Scientist: The target is the putative mRNA interferase YoeB from Methylobacter sp.

Its sequence is: MISFEQQGWEDYLFWQQTDKTKIKRINQLIRDIQRDPFDGIGKPEALRHGLTGLWSRRIDDEHRLIYSVNDKKIIIAQCRYHYGD

The starting minibinder is: MTLEELEELLELIQELIESGDMEEVRRRLGEALSEIPDSIQAEYFKMFFEFVEEVDDPDDMRTELQIMAEMAKHFIAASQ

Structure prediction before any mutation:
């Protein structure tokens, strides 16, 4: 099950309007997260301190897919820029 | 449309994707999207529908449908 927080949804629509190759990469990452949330393509990393519960995978050098996994639900928090920028 | 009706339709569409009947997938998806009220959400689904028409890869199309399905469920639930 896939869900988006507001920022993640705005980022996803930005890519649909501007660069569909980013959408293809993001969808590839999402499929791999569904297969294994914590290991796979895009160099998955737990964001520091663990208190956030957030993970990162690389879209490209500039952009990251930020997500969490909660009870079989994948929540996309952001898919543009780096987290915290 | 109710949340249960949307869920049943999305399950049918996923079965059609697995069978390879992509023309029926596009037709059913367009019918479902036409029942969503005009709004920011409808603009989102129009852009998704245009993207799906350009995609020939079944795995990419399946992922896009899952994303659309989850967003539609959230919008319908929030409106209840």
């Amino acid at each position: 099950m896939i869900s988006f927080e507001q920022q993640g949804w705005e980022d996803y629509l930005f890519w649909q309007q501007t660069d569909k190759t980013k959408i293809k990469r993001i969808n590839q990452l999402i499929r791999d997260i569904q297969r294994d949330p914590f290991d796979g393509i895009g160099k998955p990393e737990a964001l520091r301190h663990g208190l956030t519960g957030l993970w990162s995978r690389r879209i490209d050098d500039e952009h990251r897919l930020i997500y969490s996994v909660n009870d079989k639900k994948i929540i996309i928090a952001q898919c543009r820029y780096h987290y915290g920028d | 449309m109710t949340l249960e009706e949307l869920e049943e339709l999305l399950e049918l569409i996923q079965e059609l994707i697995e069978s390879g009947d992509m023309e029926e997938v596009r037709r059913r998806l367009g019918e479902a999207l036409s029942e969503i009220p005009d709004s920011i959400q409808a603009e989102y689904f129009k852009m998704f529908f245009e993207f799906v028409e350009e995609v020939d890869d079944p795995d990419d199309m399946r992922t896009e449908l899952q994303i659309m399905a989850e967003m539609a469920k959230h919008f319908i639930a929030a409106s209840q």

All structures and effects on binding here are computed predictions, not measurements.

The first edit is binder glutamate 70 to isoleucine, in helix 4, where Glu70 rests against target Ile2. Does it give better affinity than the starting design?

Colleague: No, predicted affinity is poorer, so the starting design remains the current lead. The variant has no reliable placement on the target. Position 70 may prefer a polar side chain.

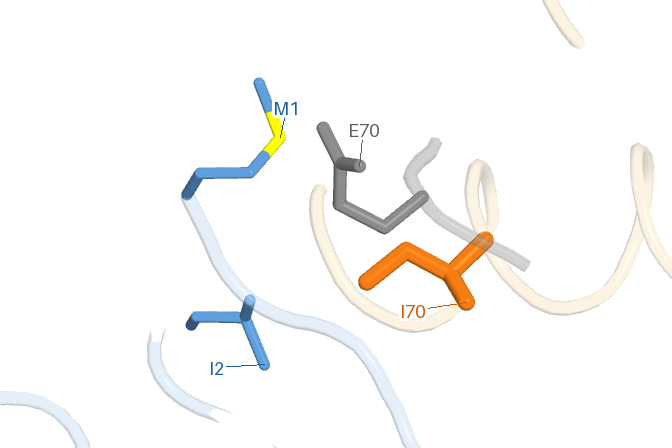
Binder glutamate 70 to isoleucine, with the old side chain gray, the new one orange, and target Met1 and Ile2 blue. The close-ups each come from a single predicted structure, whose polar contacts are dashed; a bond that most other predictions lack is treated as absent in the text.

Scientist: Binder Thr63, in helix 4, touches target Asn27. Does threonine 63 to valine make a better or worse binder?

Colleague: Neither; it is predicted to be comparable and isn't kept. Val63 touches target Asn27 and Arg31. Valine has threonine's shape without its hydroxyl, which suggests that group is dispensable.

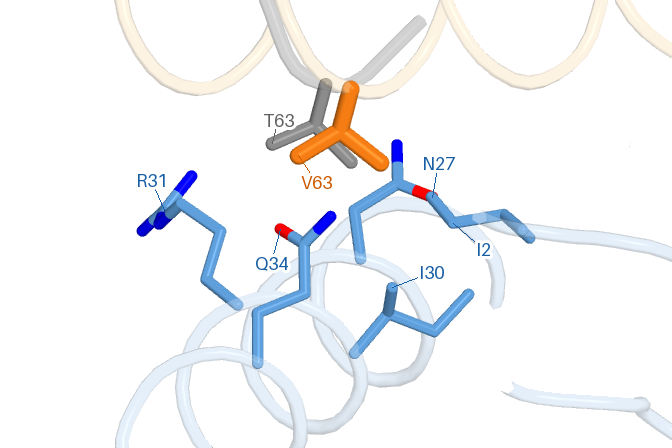
Binder threonine 63 to valine, with target Asn27, Ile30, Arg31 and Gln34.

Scientist: Next come tyrosine 44 to isoleucine in binder helix 3, with glutamate 64 to leucine and isoleucine 67 to leucine in helix 4. Tyr44 touches target Leu13, Glu64 hydrogen-bonds to target Tyr12 and Asn27, and Ile67 lies against target Ile2, Phe4 and Tyr12. Do these edits hurt binding?

Colleague: Yes, they hurt predicted binding and are dropped. No clear bound arrangement emerges. Leucine cannot make Glu64's side-chain hydrogen bonds, but any of the edits could be responsible.

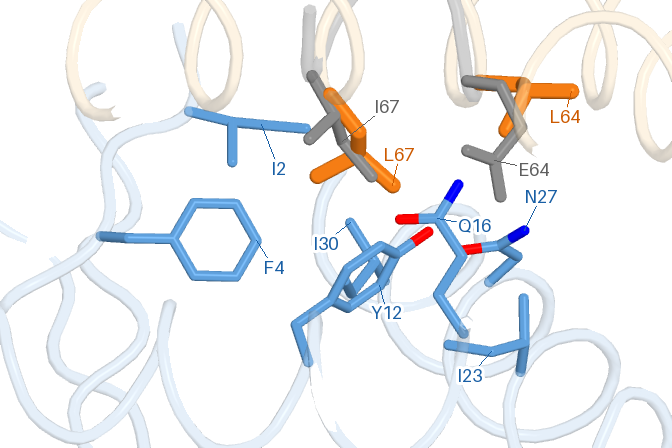
Binder isoleucine 67 to leucine and glutamate 64 to leucine, with target Ile2, Phe4, Tyr12 and Asn27.

Scientist: Which way does affinity move with binder isoleucine 67 to methionine alone, at that patch of target Ile2, Phe4 and Tyr12?

Colleague: Downward, in the prediction, so Ile67 stays. The new contacts are uncertain. This hydrophobic patch may suit a compact, branched side chain better than a long, flexible one.

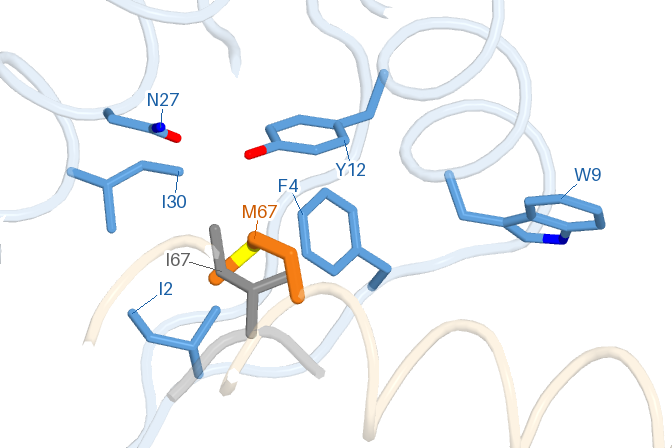
Binder isoleucine 67 to methionine, with target Ile2, Phe4, Tyr12 and Ile30.

Scientist: Now take binder tyrosine 44 to leucine, glutamate 54 to arginine and aspartate 59 to tyrosine. Tyr44 meets target Leu13, Glu54 in helix 3 forms a salt bridge with target Lys20, and Asp59 in helix 4 touches target Arg31. How does this variant compare with the current lead?

Colleague: It is predicted to bind more weakly and is set aside. Its position on the target is unresolved. Removing acids near positive target residues could be costly, though no edit is isolated.

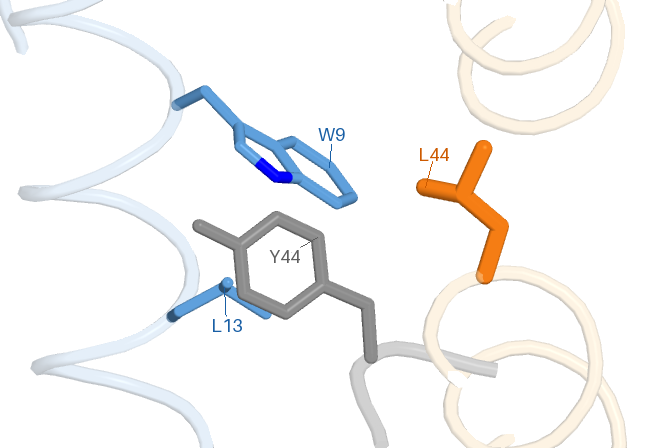
Binder tyrosine 44 to leucine, overlaid on the earlier design's pose, with target Trp9 and Leu13.

Scientist: Binder Met47, in helix 3, touches target Gln17, while Glu70 and Met71 in helix 4 touch target Ile2 and Trp9, respectively. Does combining methionine 47 to isoleucine, glutamate 70 to isoleucine and methionine 71 to glutamine improve or worsen binding?

Colleague: It worsens computed binding, so none is kept. There is no dependable complex to inspect. The position 70 edit is unfavorable alone, so the others can't be judged.

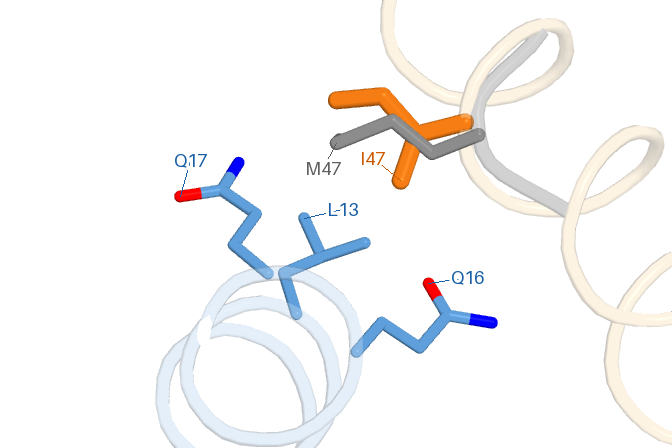
Binder methionine 47 to isoleucine, with target Leu13, Gln16 and Gln17.

Scientist: Does binder glutamate 54 to aspartate, shortening the acid that pairs with target Lys20, give better affinity?

Colleague: No, predicted affinity is about equal, and Glu54 stays. Asp54 makes no lasting target contact, so that salt bridge probably contributes little.

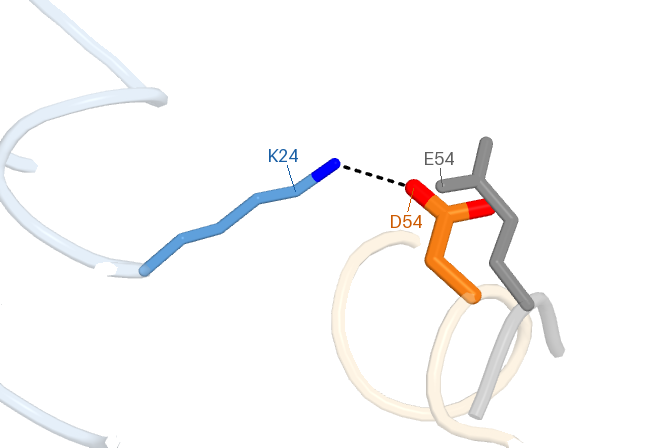
Binder glutamate 54 to aspartate, with the old binder overlaid on the new pose and target Lys24 drawn.

Scientist: Does tyrosine 44 to methionine, where the binder's ring meets target Leu13, make a better or worse binder?

Colleague: A far better one, by prediction, and it becomes the current lead. Met44 still touches target Leu13, while binder Glu70 shifts from target Ile2 to Ser3. Flexible, nonpolar methionine may fit against the leucine more easily than a bulky ring, though the contacts hardly explain so large a gain.

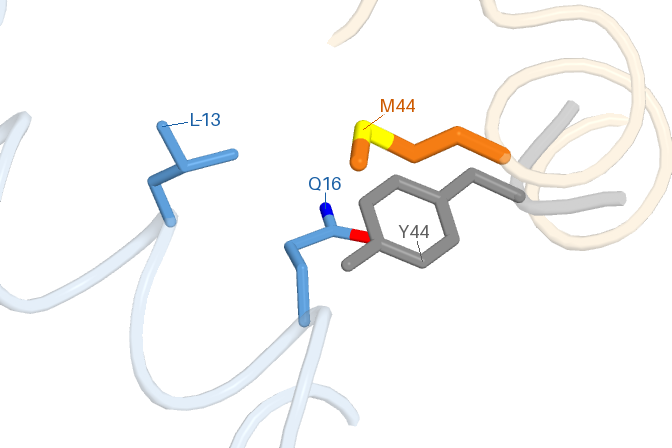
Binder tyrosine 44 to methionine, with the old binder overlaid on the new pose beside target Leu13 and Gln16.

Scientist: In this lead, binder Glu64 touches and hydrogen-bonds to target Asn27 and forms a salt bridge with target Arg31. Does glutamate 64 to aspartate hurt binding?

Colleague: No, modelled binding is essentially unchanged, and the lead stands. Asp64 keeps the bridge but loses target Asn27. Elsewhere, binder Phe48 trades target Gln16 for Asn27, and binder Asp60 loses its bridge to target Arg31, among other shifts. Charge may matter more than length at 64.

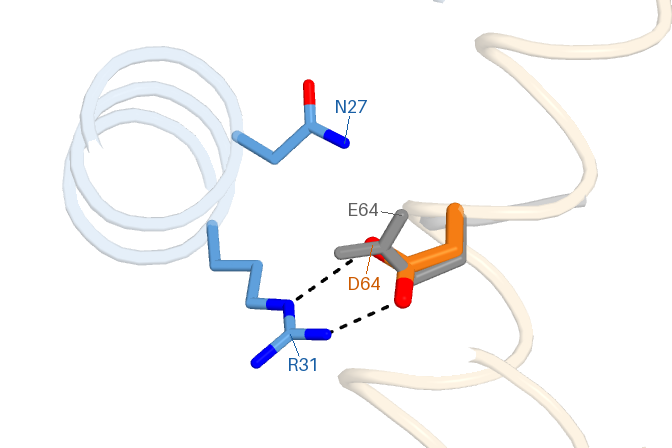
Binder glutamate 64 to aspartate, with target Asn27 and Arg31.

Scientist: In binder helix 4, Asp60 pairs with target Arg31 and Arg35, Gln66 touches target Ile2 and hydrogen-bonds to target Gln34, and Ile67 now meets target Tyr12, Asn27 and Ile30. Do aspartate 60 to tyrosine, glutamine 66 to asparagine and isoleucine 67 to leucine together improve or worsen binding?

Colleague: They worsen predicted binding greatly and are discarded. The variant can't be placed reliably. Lost charge, shorter reach and altered branching are all plausible causes.

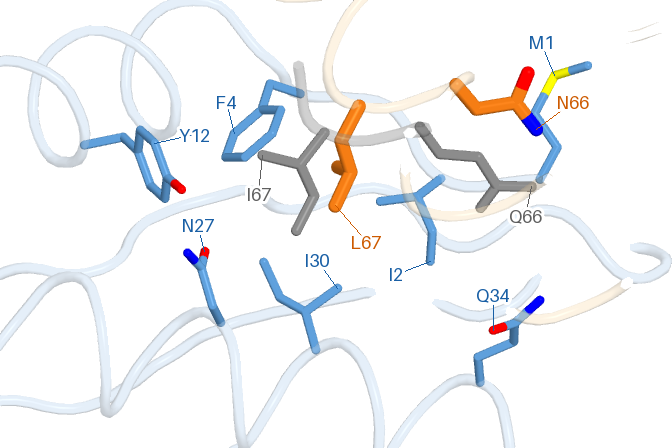
Binder isoleucine 67 to leucine and glutamine 66 to asparagine, with target Ile2, Tyr12, Ile30 and Gln34.

Scientist: Binder Arg26, in helix 2, has no consistent target contact. Does arginine 26 to lysine give better affinity?

Colleague: No, computed affinity is poorer, so Arg26 stays. Lys26 doesn't engage the target either, and the contacts offer no explanation.

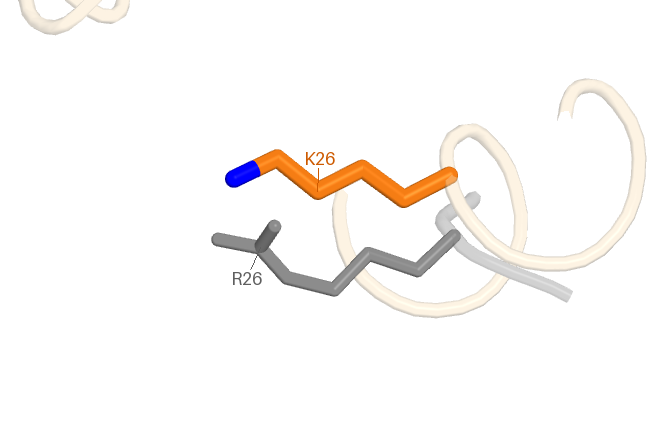
Binder arginine 26 to lysine, with the old binder overlaid on the new pose and no target residue close enough to draw.

Scientist: Binder Glu23, also in helix 2, likewise lacks a regular target partner. Does glutamate 23 to alanine make a better or worse binder?

Colleague: A far worse one is predicted, so Glu23 stays. Ala23 has no partner either, yet binder Gln66 loses target Ile2 and binder Glu70 loses target Ser3. The effect may be indirect, through the binder's fold.

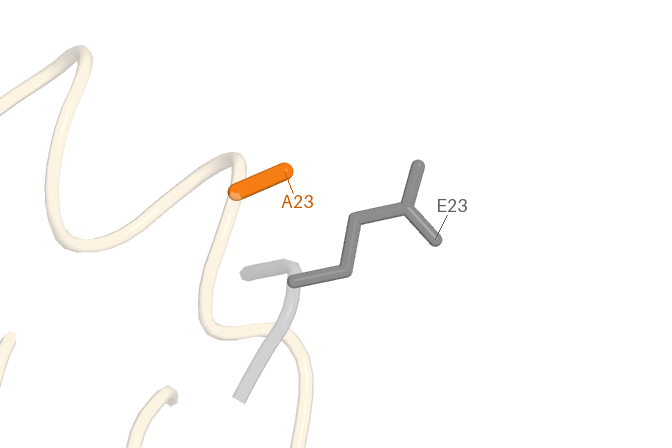
Binder glutamate 23 to alanine, with no target residue close enough to draw.

Scientist: Does binder glutamine 66 to histidine, replacing the side chain that meets target Ile2 and Gln34, hurt binding?

Colleague: Yes, predicted binding suffers badly, and the edit is dropped. No trustworthy placement emerges. A rigid ring may be unable to reproduce glutamine's hydrogen bond to target Gln34.

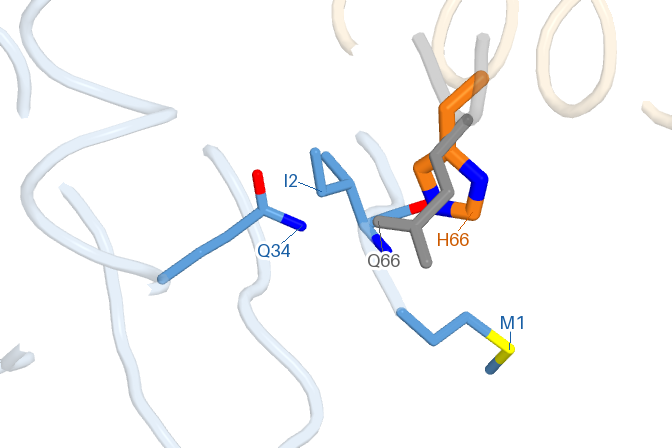
Binder glutamine 66 to histidine, with target Met1, Ile2 and Gln34.

Scientist: Binder Phe48, in helix 3, sits against target Tyr12, Gln16 and Ile23. Which way does affinity move with phenylalanine 48 to isoleucine?

Colleague: Sharply downward, as modelled, so the lead is unchanged. The new contacts are unresolved, but a branched side chain may fit poorly where a flat ring lies.

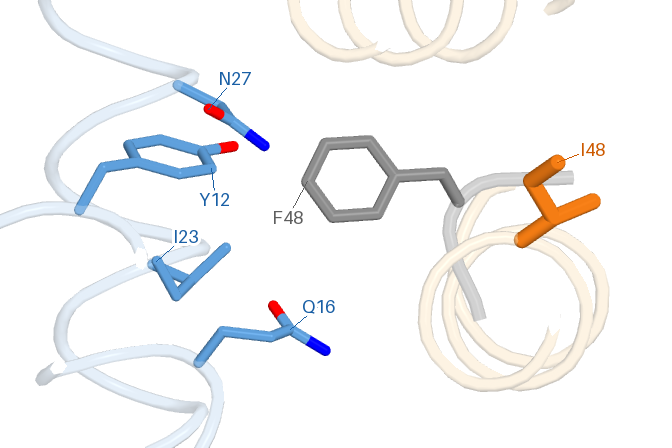
Binder phenylalanine 48 to isoleucine, with target Tyr12, Gln16, Ile23 and Asn27.

Scientist: Consider binder isoleucine 40 to leucine, valine 55 to leucine and glutamate 64 to aspartate. Ile40, in helix 3, has no persistent target contact, Val55 in a loop grazes target Arg31, and Glu64 engages target Asn27 and Arg31. How does this variant compare with the current lead?

Colleague: It is predicted to bind more tightly, and all three edits carry forward. Leu40 stays out of contact, Leu55 rests against target Arg31, and Asp64 keeps only its salt bridge. Binder Thr63 gains target Gln34, while binder Phe51 loses target Ile23 and binder Asp60 its bridge to target Arg31. Asp64 alone is neutral, so the leucines probably contribute, perhaps through Leu55's longer reach, but neither is isolated.

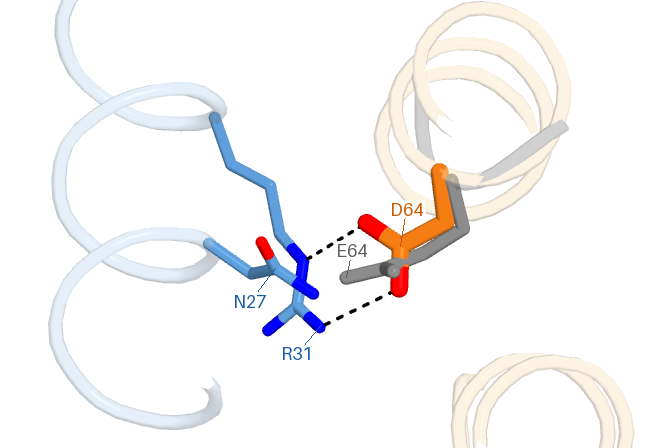
Binder glutamate 64 to aspartate, with target Asn27 and Arg31.

Scientist: Binder Gln66 still meets target Ile2 and Gln34. Does glutamine 66 to valine improve or worsen binding?

Colleague: It worsens predicted binding, so Gln66 stays. Val66 touches target Ile2 but cannot hydrogen-bond to target Gln34, and binder Glu70 and His74 lose their hydrogen bonds to the backbone of target Phe4. As with histidine, the likely loss is glutamine's well-placed amide.

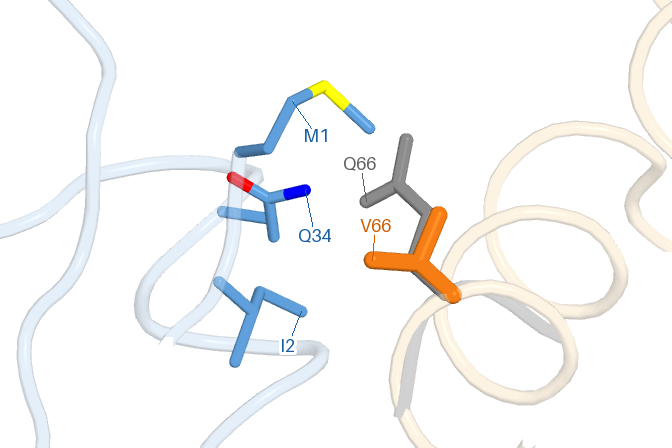
Binder glutamine 66 to valine, with target Met1, Ile2 and Gln34.

Scientist: Does binder phenylalanine 48 to histidine, changing the ring against target Tyr12, Gln16 and Ile23, give better affinity?

Colleague: Yes, far better predicted affinity, making this the current lead. His48 still touches target Tyr12 and hydrogen-bonds to target Gln16 and Asn27. Binder Met44 gains target Gln17, and binder Met47 and Phe51 gain target Ile23. Unlike isoleucine, histidine keeps a flat ring, and its nitrogens probably satisfy the neighboring amides.

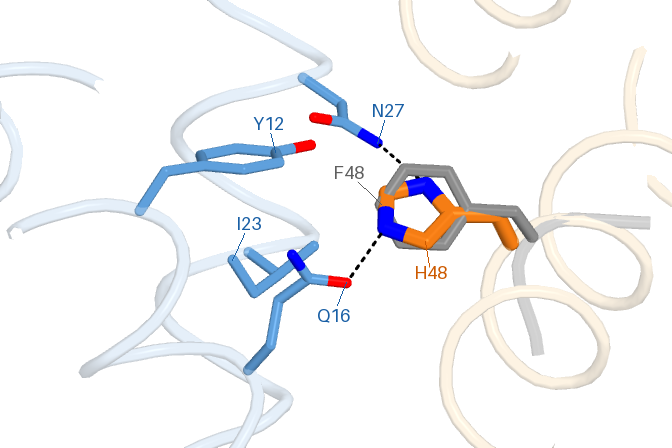
Binder phenylalanine 48 to histidine, with target Tyr12, Gln16, Ile23 and Asn27.

Scientist: Which design is best overall?

Colleague: That one, carrying Leu40, Met44, His48, Leu55 and Asp64. It is predicted to bind far better than the start, with a confidently modelled interface.

Its sequence is: MTLEELEELLELIQELIESGDMEEVRRRLGEALSEIPDSLQAEMFKMHFEFVEELDDPDDMRTDLQIMAEMAKHFIAASQ

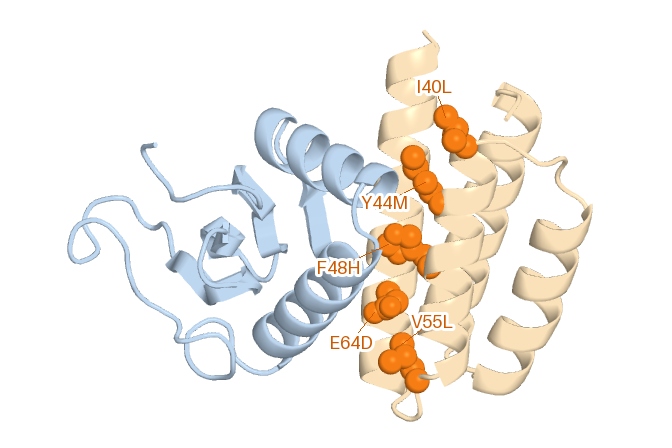
The final complex, with the target pale blue, the binder pale orange, and side chains that differ from the start as orange spheres.

Scientist: What does this target want from a binder?

Colleague: The predictions favor nonpolar packing from binder helices 3 and 4, with well-placed polar groups. The clearest gains come from flexible methionine at 44 against target Leu13, and a hydrogen-bonding ring at 48 among target Tyr12, Gln16 and Asn27. They also favor isoleucine at 67 against target Ile2, Tyr12 and Ile30, glutamine at 66 reaching target Gln34, and glutamate at 70 by the backbone of target Phe4.

Less directly supported are the binder's acids at 60 and 64, facing target Arg35 and Arg31, leucine at 55 beside target Arg31, and its Met71, His74 and Phe75 around target Trp9.

The predictions argue against isoleucine at binder position 48 or 70, methionine at 67, and histidine or valine at 66. They also favor keeping binder Glu23 and Arg26, although neither makes a lasting contact with the target.